Designing a minibinder for a Streptomyces PhzF family protein

The target is a PhzF family phenazine biosynthesis protein from Streptomyces.

Target sequence: MTDYDVLRVFCAPNGGYGKELGVVREGARIPEAADRAALAAKLGFSETVFVDDPERGVIDIWTPSVRLPFAGHPCVGAGWLLDVPELVTPAGAVGVRLDGEFSWIEARAEWVPPRSLRQYATAREVEDLAVPPPGEWIYAWAWEDEAAGRVRARAFPGRGDGVEEDEATGAAALLLTESLGRALNITQGTGSQILTAPQPYGWVEIGGRVRLER

Starting binder sequence: MSEEEKEFILEKLEEIRENFREDMNKLRDFVDERFMFIDEILQELKKSGGLDEDEVEEAEEELRELRMEVRRILYKIEREFNREIDELMEKVQ

Co-folded model of the target and the binder:
């Protein structure tokens, strides 16, 4: 029996919403990729993190079917759990910063797949969108309060595989932030919260509340 | 030690922790502002033709490494300080 933690990442201020993350703290006990793949598939979280070196922040990220070089909410959650100044991922070093209830990571647009960023006139329009037919990966967004940087967003992967909407998408929030060139406070999905801020040298911080579930 | 004396000492330890946290935040802000300023200079040199794209990329990588090293140092200082405060508070209880 492999022990693992379950975190919830990108929670609202009241602790609701967010995305689950499975974390196997002793990843070294499961060194083989095939065994990690099997466990990630069995656990069924959108991503599972295997920690290879907790002091250096070395992690391995899996969907139920494939290894990822980088993913947003896994790094936000792992950074919070491990309390290290950086994570080591195949994409590169991910800077980590904790400030009270928030865990922040640094990443680059080059590390994430392109997404179609679609702006709507109002937050109400975004909320009222029907799930589009399979096709492009769409990040639908609108200002709630442009002066304050508040955004309402919904994410539609478009794969036709039963995942019609993603509750919280750090990578898409990163791309939107790069595109707009300013800090954002994003409410996504049913109520998850993603904070972002541009950083020096072409980086973007992605921040979220994290809590331990079990 | 009396219950009143314990409570006084614990309050003082928490005050010291809070003051340290505030000072560390000020230091982090100062460091971030300096790196933001250096980034502005670097981008101006790129725009003016003073550095080409490869030179800018090389400088950005070096500055990121420096910034990460500073963050590692600050992390260690803060963690060690908090550990020592925790130990003192435990001894008072």
């Amino acid at each position: 029996m492999t022990d693992y933690d379950v975190l919830r990442v990108f929670c609202a201020p009241n602790g609701g919403y967010g995305k689950e993350l499975g974390v196997v703290r002793e990843g070294a006990r499961i060194p083989e990729a095939a065994d990690r793949a099997a466990l990630a598939a069995k656990l069924g979280f959108s991503e599972t993190v295997f920690v290879d070196d907790p002091e250096r922040g070395v992690i391995d990220i899996w969907t139920p079917s494939v290894r990822l070089p980088f993913a947003g909410h896994p790094c936000v959650g792992a950074g919070w759990l491990l309390d290290v100044p950086e994570l080591v991922t195949p994409a590169g070093a991910v800077g980590v910063r904790l400030d009270g209830e928030f865990s922040w990571i640094e990443a680059r647009a080059e590390w994430v797949p392109p997404r179609s960023l679609r702006q709507y006139a109002t937050a109400r329009e975004v909320e009222d969108l029907a799930v589009p037919p399979p096709g492009e990966w769409i990040y639908a967004w609108a200002w709630e309060d442009e002066a304050a940087g508040r955004v309402r967003a919904r994410a539609f992967p478009g794969r036709g595989d039963g995942v019609e909407e993603d509750e919280a998408t750090g990578a898409a929030a990163l791309l939107l932030t790069e595109s707009l060139g300013r800090a954002l406070n994003i409410t996504q999905g049913t109520g998850s919260q993603i904070l972002t801020a541009p950083q020096p040298y072409g980086w973007v911080e992605i921040g979220g509340r994290v809590r331990l579930e079990r | 030690m009396s219950e009143e004396e314990k409570e006084f000492i614990l309050e003082k330890l928490e005050e010291i922790r809070e003051n340290f946290r505030e000072d560390m935040n000020k230091l982090r802000d100062f460091v971030d502002e300096r790196f933001m300023f250096i980034d502005e200079i670097l981008q101006e040199l790129k725009k003016s033709g003073g550095l080409d794209e490869d030179e800018v990329e090389e400088a950005e990588e070096e500055l990121r490494e420096l910034r990460m090293e500073v963050r590692r140092i600050l992390y260690k200082i803060e963690r060690e300080f908090n550990r020592e405060i925790d130990e003192l508070m435990e001894k008072v209880q």

All structures here are predicted, and each outcome comes from comparing computed interfaces, with nothing measured.

1. What happens when the starting binder takes D39→T in its first helix and R71→E in its second? The mutant is predicted to bind less well. One edit removes a negative charge and the other reverses a positive one, but neither sequence has a reliable placement on the target, so contacts cannot explain the difference. The starting sequence remains the working design.

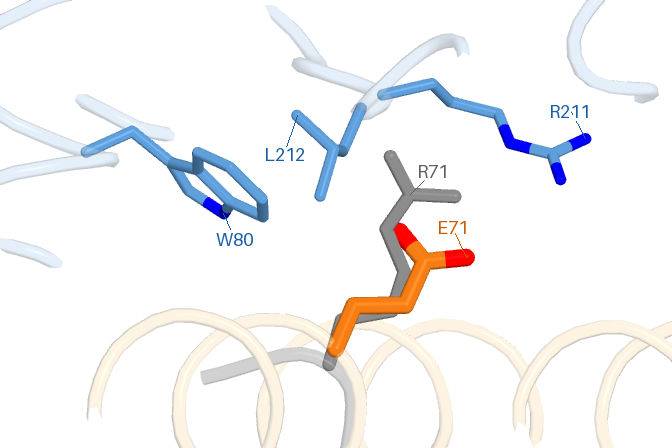
R71→E with the old binder laid onto the new pose, showing the old side chain in gray, the new in orange, and target W80, R211 and L212 in blue. The close-ups each come from a single predicted structure, whose polar contacts are dashed; the discussion ignores those that don't recur across predictions.

2. How do E60→Q and Y75→P, both in the binder's second helix, fare? They are predicted to impair binding and are dropped. Proline lacks the backbone NH that a helix uses for hydrogen bonding, so it may disturb the fold, though with both placements uncertain this is only a guess.

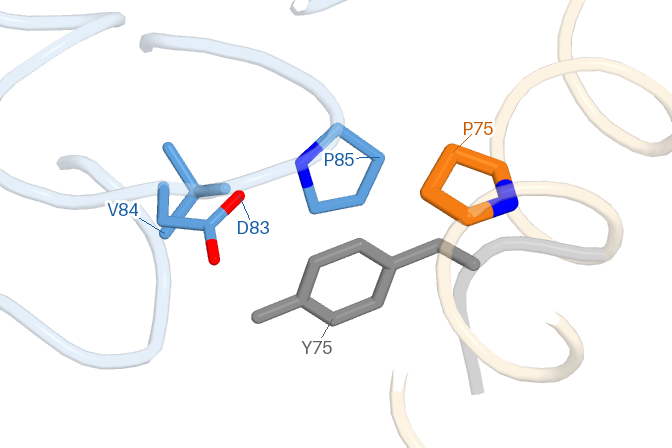
Y75→P beside target D83, V84 and P85.

3. What about L63→F with R71→M? This mutant scores below the working design and is set aside. The edits make the second helix more hydrophobic, but the model still cannot say with confidence where the binder sits, and no contact accounts for the loss.

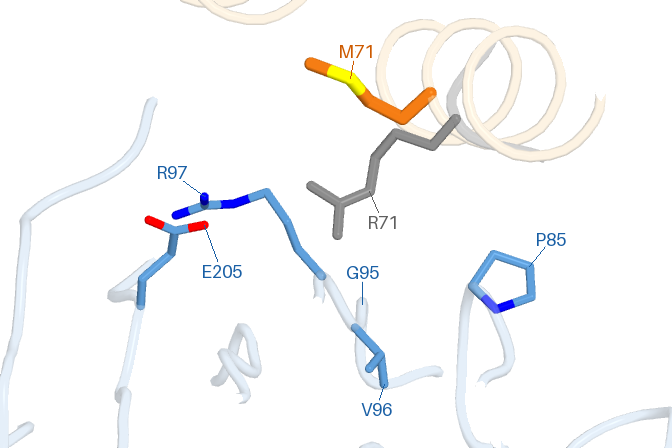
R71→M with target P85, G95, V96, R97 and E205.

4. How does the binder respond to F35→W and R71→V? Predicted binding weakens, so neither is kept. Tryptophan enlarges an aromatic side chain on the first helix, while valine puts a branched residue with little helical preference on the second. The docking remains too uncertain to blame either.

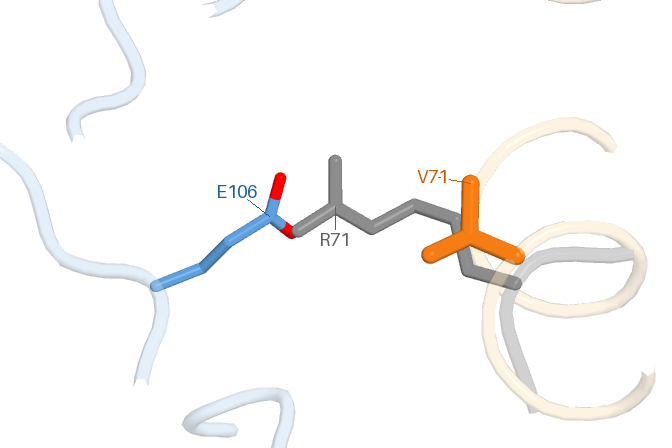
R71→V and target E106, with the old binder laid onto the new pose.

5. What comes of placing lysine on each helix, through L27→K and R71→K? The pair scores below the working design, which stays as it is. The binder keeps its charge at 71 and gains one at 27 in place of a hydrophobic group. No dependable interface emerges to explain the result.

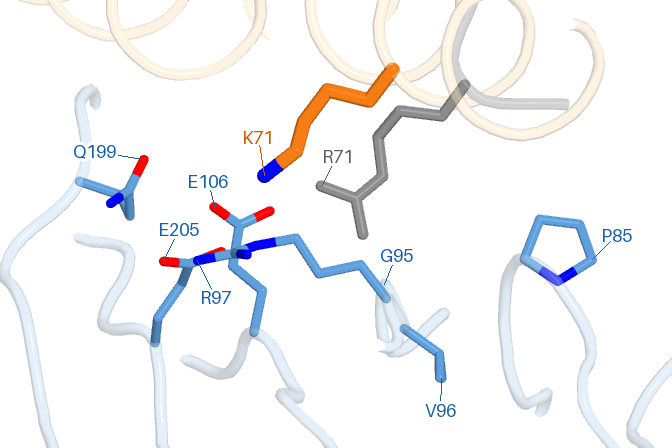
R71→K among target P85, G95, V96, R97, E106, Q199 and E205.

6. What do R71→F and Y75→N do together? They are predicted to impair binding and go no further. In effect, an aromatic ring moves one turn along the binder's second helix, but the complex is poorly defined before and after, leaving the cause open.

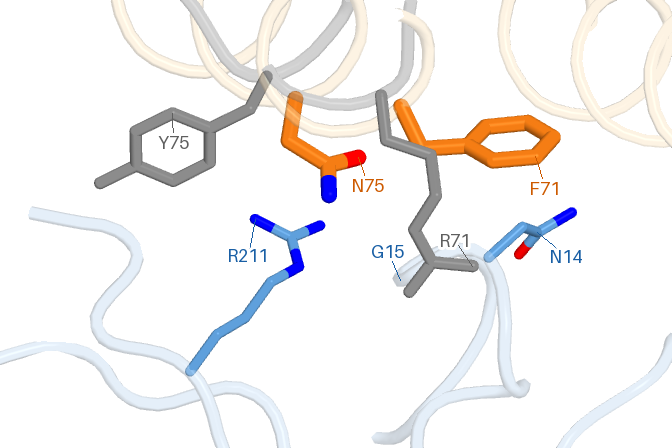
Y75→N and R71→F near target N14, G15 and R211, with the old binder laid onto the new pose.

7. What is the effect of F35→H with R79→K? The edits are predicted to improve binding greatly, and the binder now docks with confidence. Its H35, on the first helix, rests against target P200 and Y201 and hydrogen bonds to Y201. Histidine keeps a flat ring while adding polar nitrogens that phenylalanine lacks, which may help anchor it at this loop. Binder K79, on the second helix, has no consistent contact with the target. That makes H35 the likelier cause, although neither edit is tested alone. Both enter the working design.

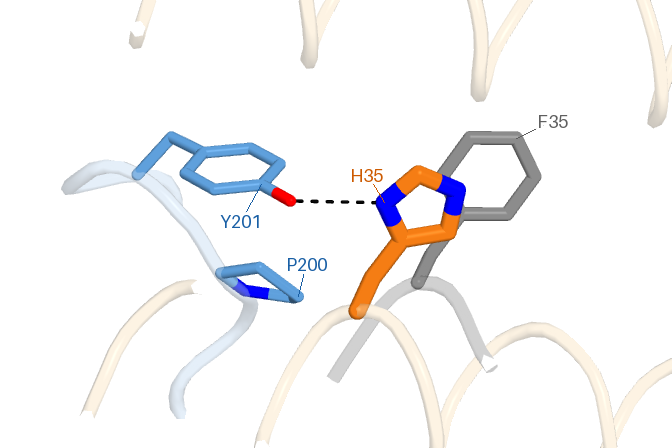
F35→H beside target P200 and Y201.

8. How do M36→F and R67→Y compare with that design? The mutant scores above it, and both edits are carried forward. Binder M36 lay against target P200, whereas F36 covers Q199 as well, plausibly because a broad ring suits this end of the strand. On the second helix, R67 formed a salt bridge with target E106 and a hydrogen bond to Q199, while Y67 only grazes Q199. The added packing may outweigh those losses, but the two effects are not separated.

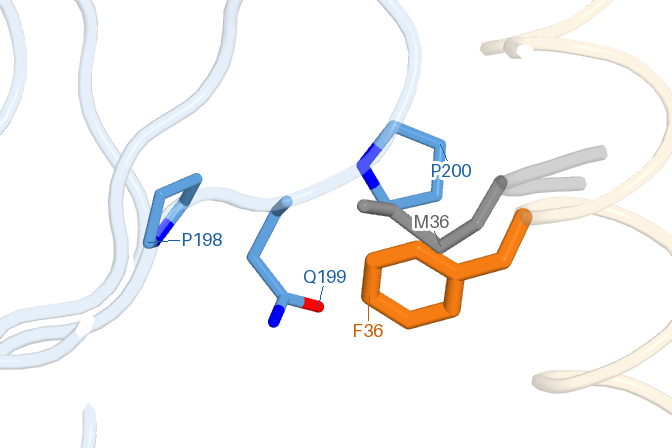
M36→F beside target P198, Q199 and P200.

9. What follows from L63→F and M68→R in the second helix? Predicted binding falls sharply, the binder loses its defined position, and the edits are discarded. Binder L63 sat against target Y201, and M68 only brushed target P85, E86, G95 and E106. A larger, stiffer phenylalanine might crowd Y201, though the new charge at 68 could also contribute.

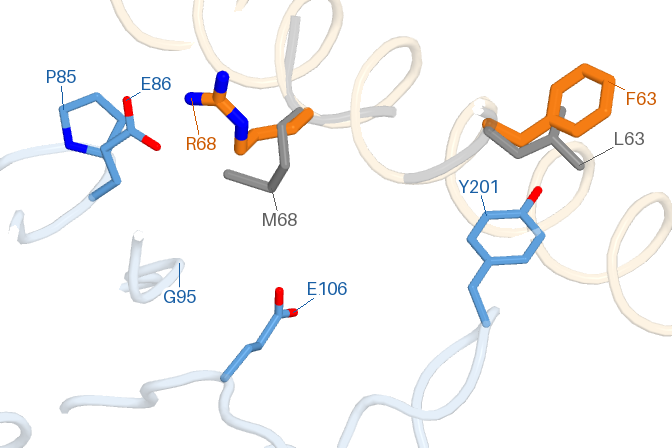
M68→R and L63→F with target P85, E86, G95, E106 and Y201, the mutant laid onto the earlier design's pose.

10. And if M68→R is paired with R64→H? This mutant scores below the working design and is not kept. Binder R64 made a salt bridge with target E106 and leaned on W203. H64 hydrogen bonds to both and packs against them and Y201, while R68 gains a salt bridge to target E86. Binder Y67 also gains a hydrogen bond to target Q199, and binder Y75 one to the backbone of target V84. However, binder R71 loses its own salt bridge to E106 and lies near the like-charged target R97. Since histidine is mostly neutral, poorer charge pairing around E106 may cost more than the new bonds repay.

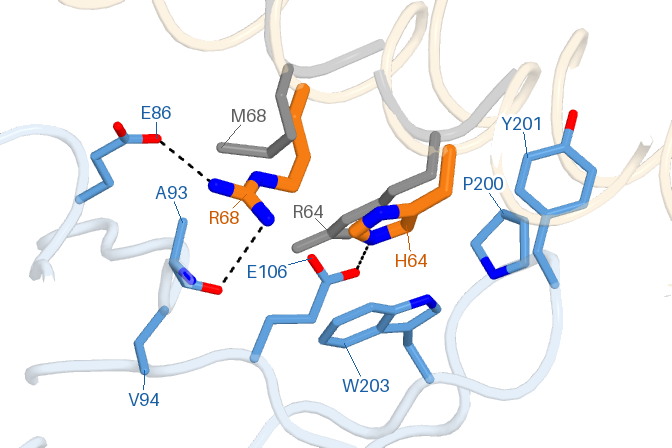
R64→H and M68→R with target E86, A93, V94, E106, P200, Y201 and W203.

11. Where do F36→Y and E60→D leave the binder? It scores far below the working design, with no trustworthy placement, and both edits are dropped. Binder F36 covered target Q199 and P200, and binder E60 lay against target Y201. The added hydroxyl may fit poorly, or the shorter aspartate may fall short of Y201. Either is possible, even though both edits look conservative.

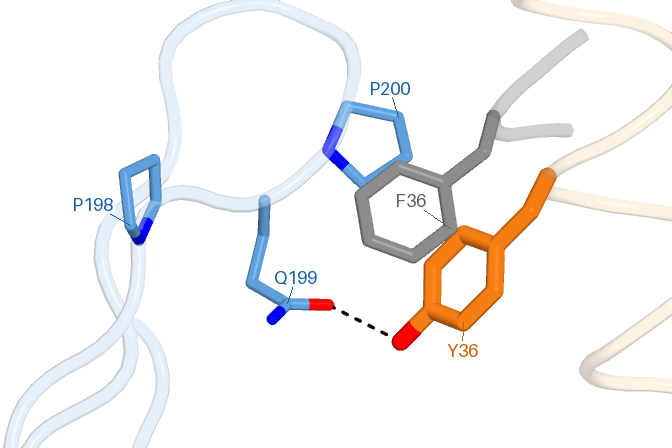
F36→Y beside target P198, Q199 and P200.

12. What does L42→F with R64→E bring? The pair is predicted to impair binding severely and is rejected, as the docking becomes uncertain. Binder L42, on the first helix, made only glancing contact with target Y201, while R64 paired with target E106 and lay against W203. Glutamate at 64 would face another acid, so repulsion is a likely cause, though the bulkier F42 may share the blame.

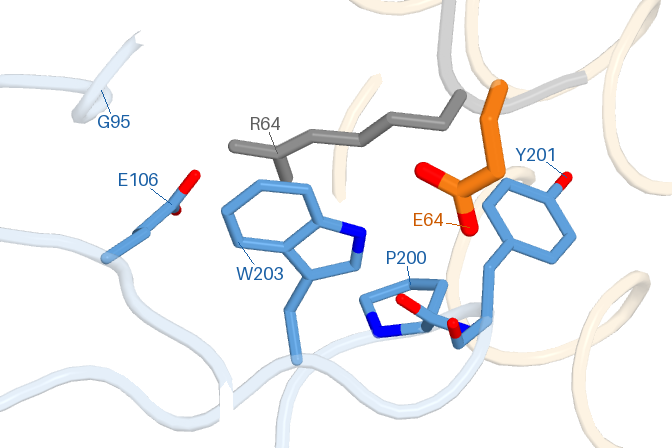
R64→E with target G95, E106, P200, Y201 and W203, the mutant laid onto the earlier design's pose.

13. How does the design take H35→V and R71→N? Predicted binding drops steeply and no clear binding position survives, so the working design stands. Binder H35 packed against target P200 and Y201 and hydrogen bonded to Y201, while binder R71 formed a salt bridge with target E106. Valine has no ring or polar side-chain atoms, and asparagine is short and neutral. Both helices probably lose a hold at once.

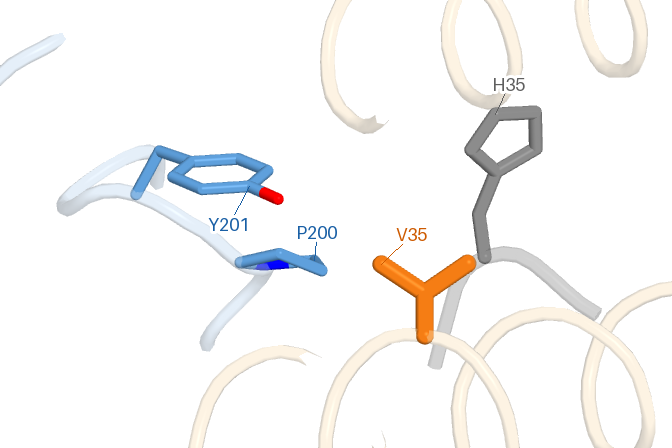
H35→V beside target P200 and Y201.

14. What about I38→R alongside R64→N? The mutant scores far below the working design, cannot be placed reliably, and is set aside. Binder I38 gave target Y201 a hydrophobic neighbor on the first helix, which arginine would replace with a long, charged one. Asparagine at 64, meanwhile, cannot reproduce the salt bridge to target E106 and offers W203 less surface. Either change could account for the loss.

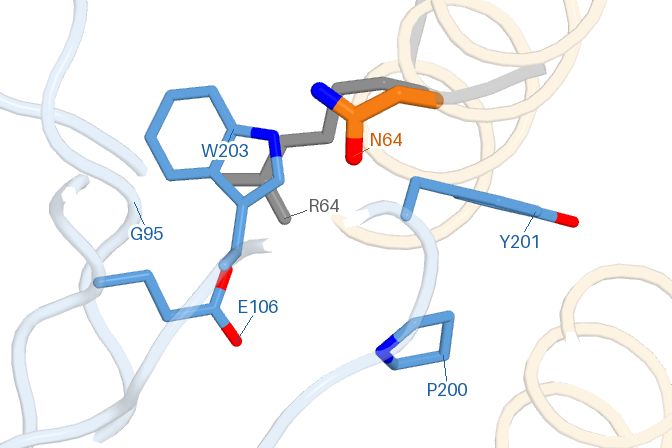
R64→N with target G95, E106, P200, Y201 and W203, the mutant laid onto the earlier design's pose.

15. What happens with two methionines, F36→M and E60→M? They are predicted to impair binding and are not adopted, although the binder stays docked. Its M36 touches target P200 but no longer Q199, and M60 rests on target Y201 as the glutamate did. Elsewhere, binder L42 settles against Y201, while binder Y75 stops packing against target D83. The result fits a benefit from phenylalanine at 36, but the second edit prevents a clean test.

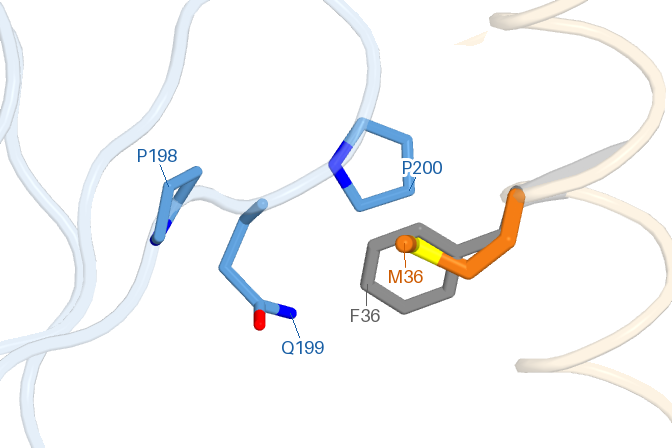
F36→M beside target P198, Q199 and P200.

16. How do F36→I and D39→Y, a turn apart on the first helix, fare? They score far below the working design, leave the placement in doubt, and are dropped. Binder D39 nestled against target P200 and Y201 and hydrogen bonded to the backbone of Y201. Tyrosine is probably too large to copy that close approach, and isoleucine may cover target Q199 and P200 less well than F36 did.

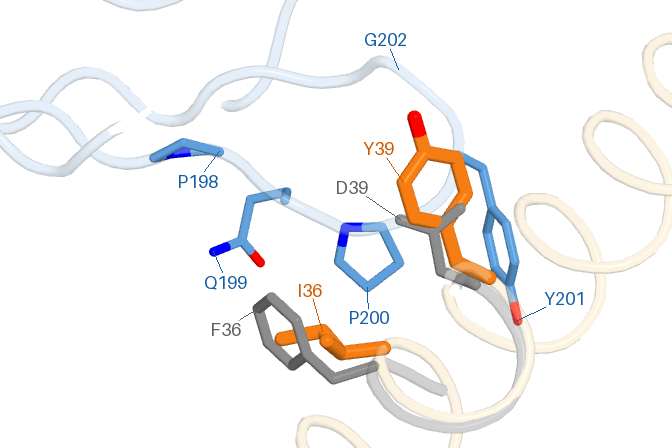
D39→Y and F36→I with target P198 through G202, the mutant laid onto the earlier design's pose.

17. What results from R64→F with Y75→M? The edits are predicted to impair binding greatly, the binder shifts on the target, and neither is kept. Binder F64 packs against target E106, Y201 and W203 but cannot form arginine's salt bridge to E106. Binder Y75 lay along target D83, V84 and P85, hydrogen bonding to the backbone of D83. M75 lacks that bond and touches target P85 and R97 instead. Nonpolar contact seems a poor substitute for these polar anchors.

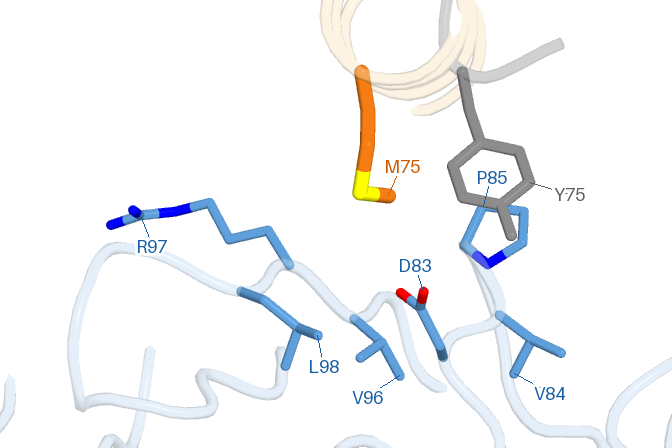
Y75→M with target D83, V84, P85, V96, R97 and L98.

The best design overall is mutant 8, which carries F35→H, M36→F, R67→Y and R79→K. It scores far above the start and has a confidently predicted interface.

Final binder sequence: MSEEEKEFILEKLEEIRENFREDMNKLRDFVDERHFFIDEILQELKKSGGLDEDEVEEAEEELRELYMEVRRILYKIEKEFNREIDELMEKVQ

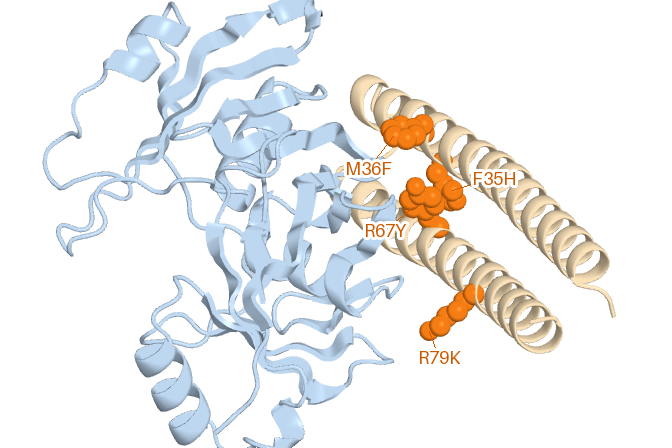
The whole final complex, with the target pale blue, the binder pale orange, and side chains that differ from the start as orange spheres.

What does this target want from a binder? The predictions favor surrounding target P200 and Y201 with both helices. On the binder's first helix, that means a hydrogen-bonding ring at H35, a nonpolar ring at F36 reaching target Q199, a hydrophobic I38, and a compact D39 that bonds to the backbone of Y201. On its second, E60 and L63 complete the packing around Y201.

Further along, the predictions favor long, positive side chains facing the target's acidic strand residues: binder R64 and R71 pair with E106, and binder R72 pairs with E86 while resting on P85. Binder Y75 supplies a ring and a hydrogen bond for the target loop from D83 to P85.

The models argue against removing or reversing the charge at binder 64, bringing a positive side chain near target R97, adding bulk around target Y201, and trading binder H35 or Y75 for nonpolar residues. Because every mutant carries paired edits, these preferences for single positions remain inferences.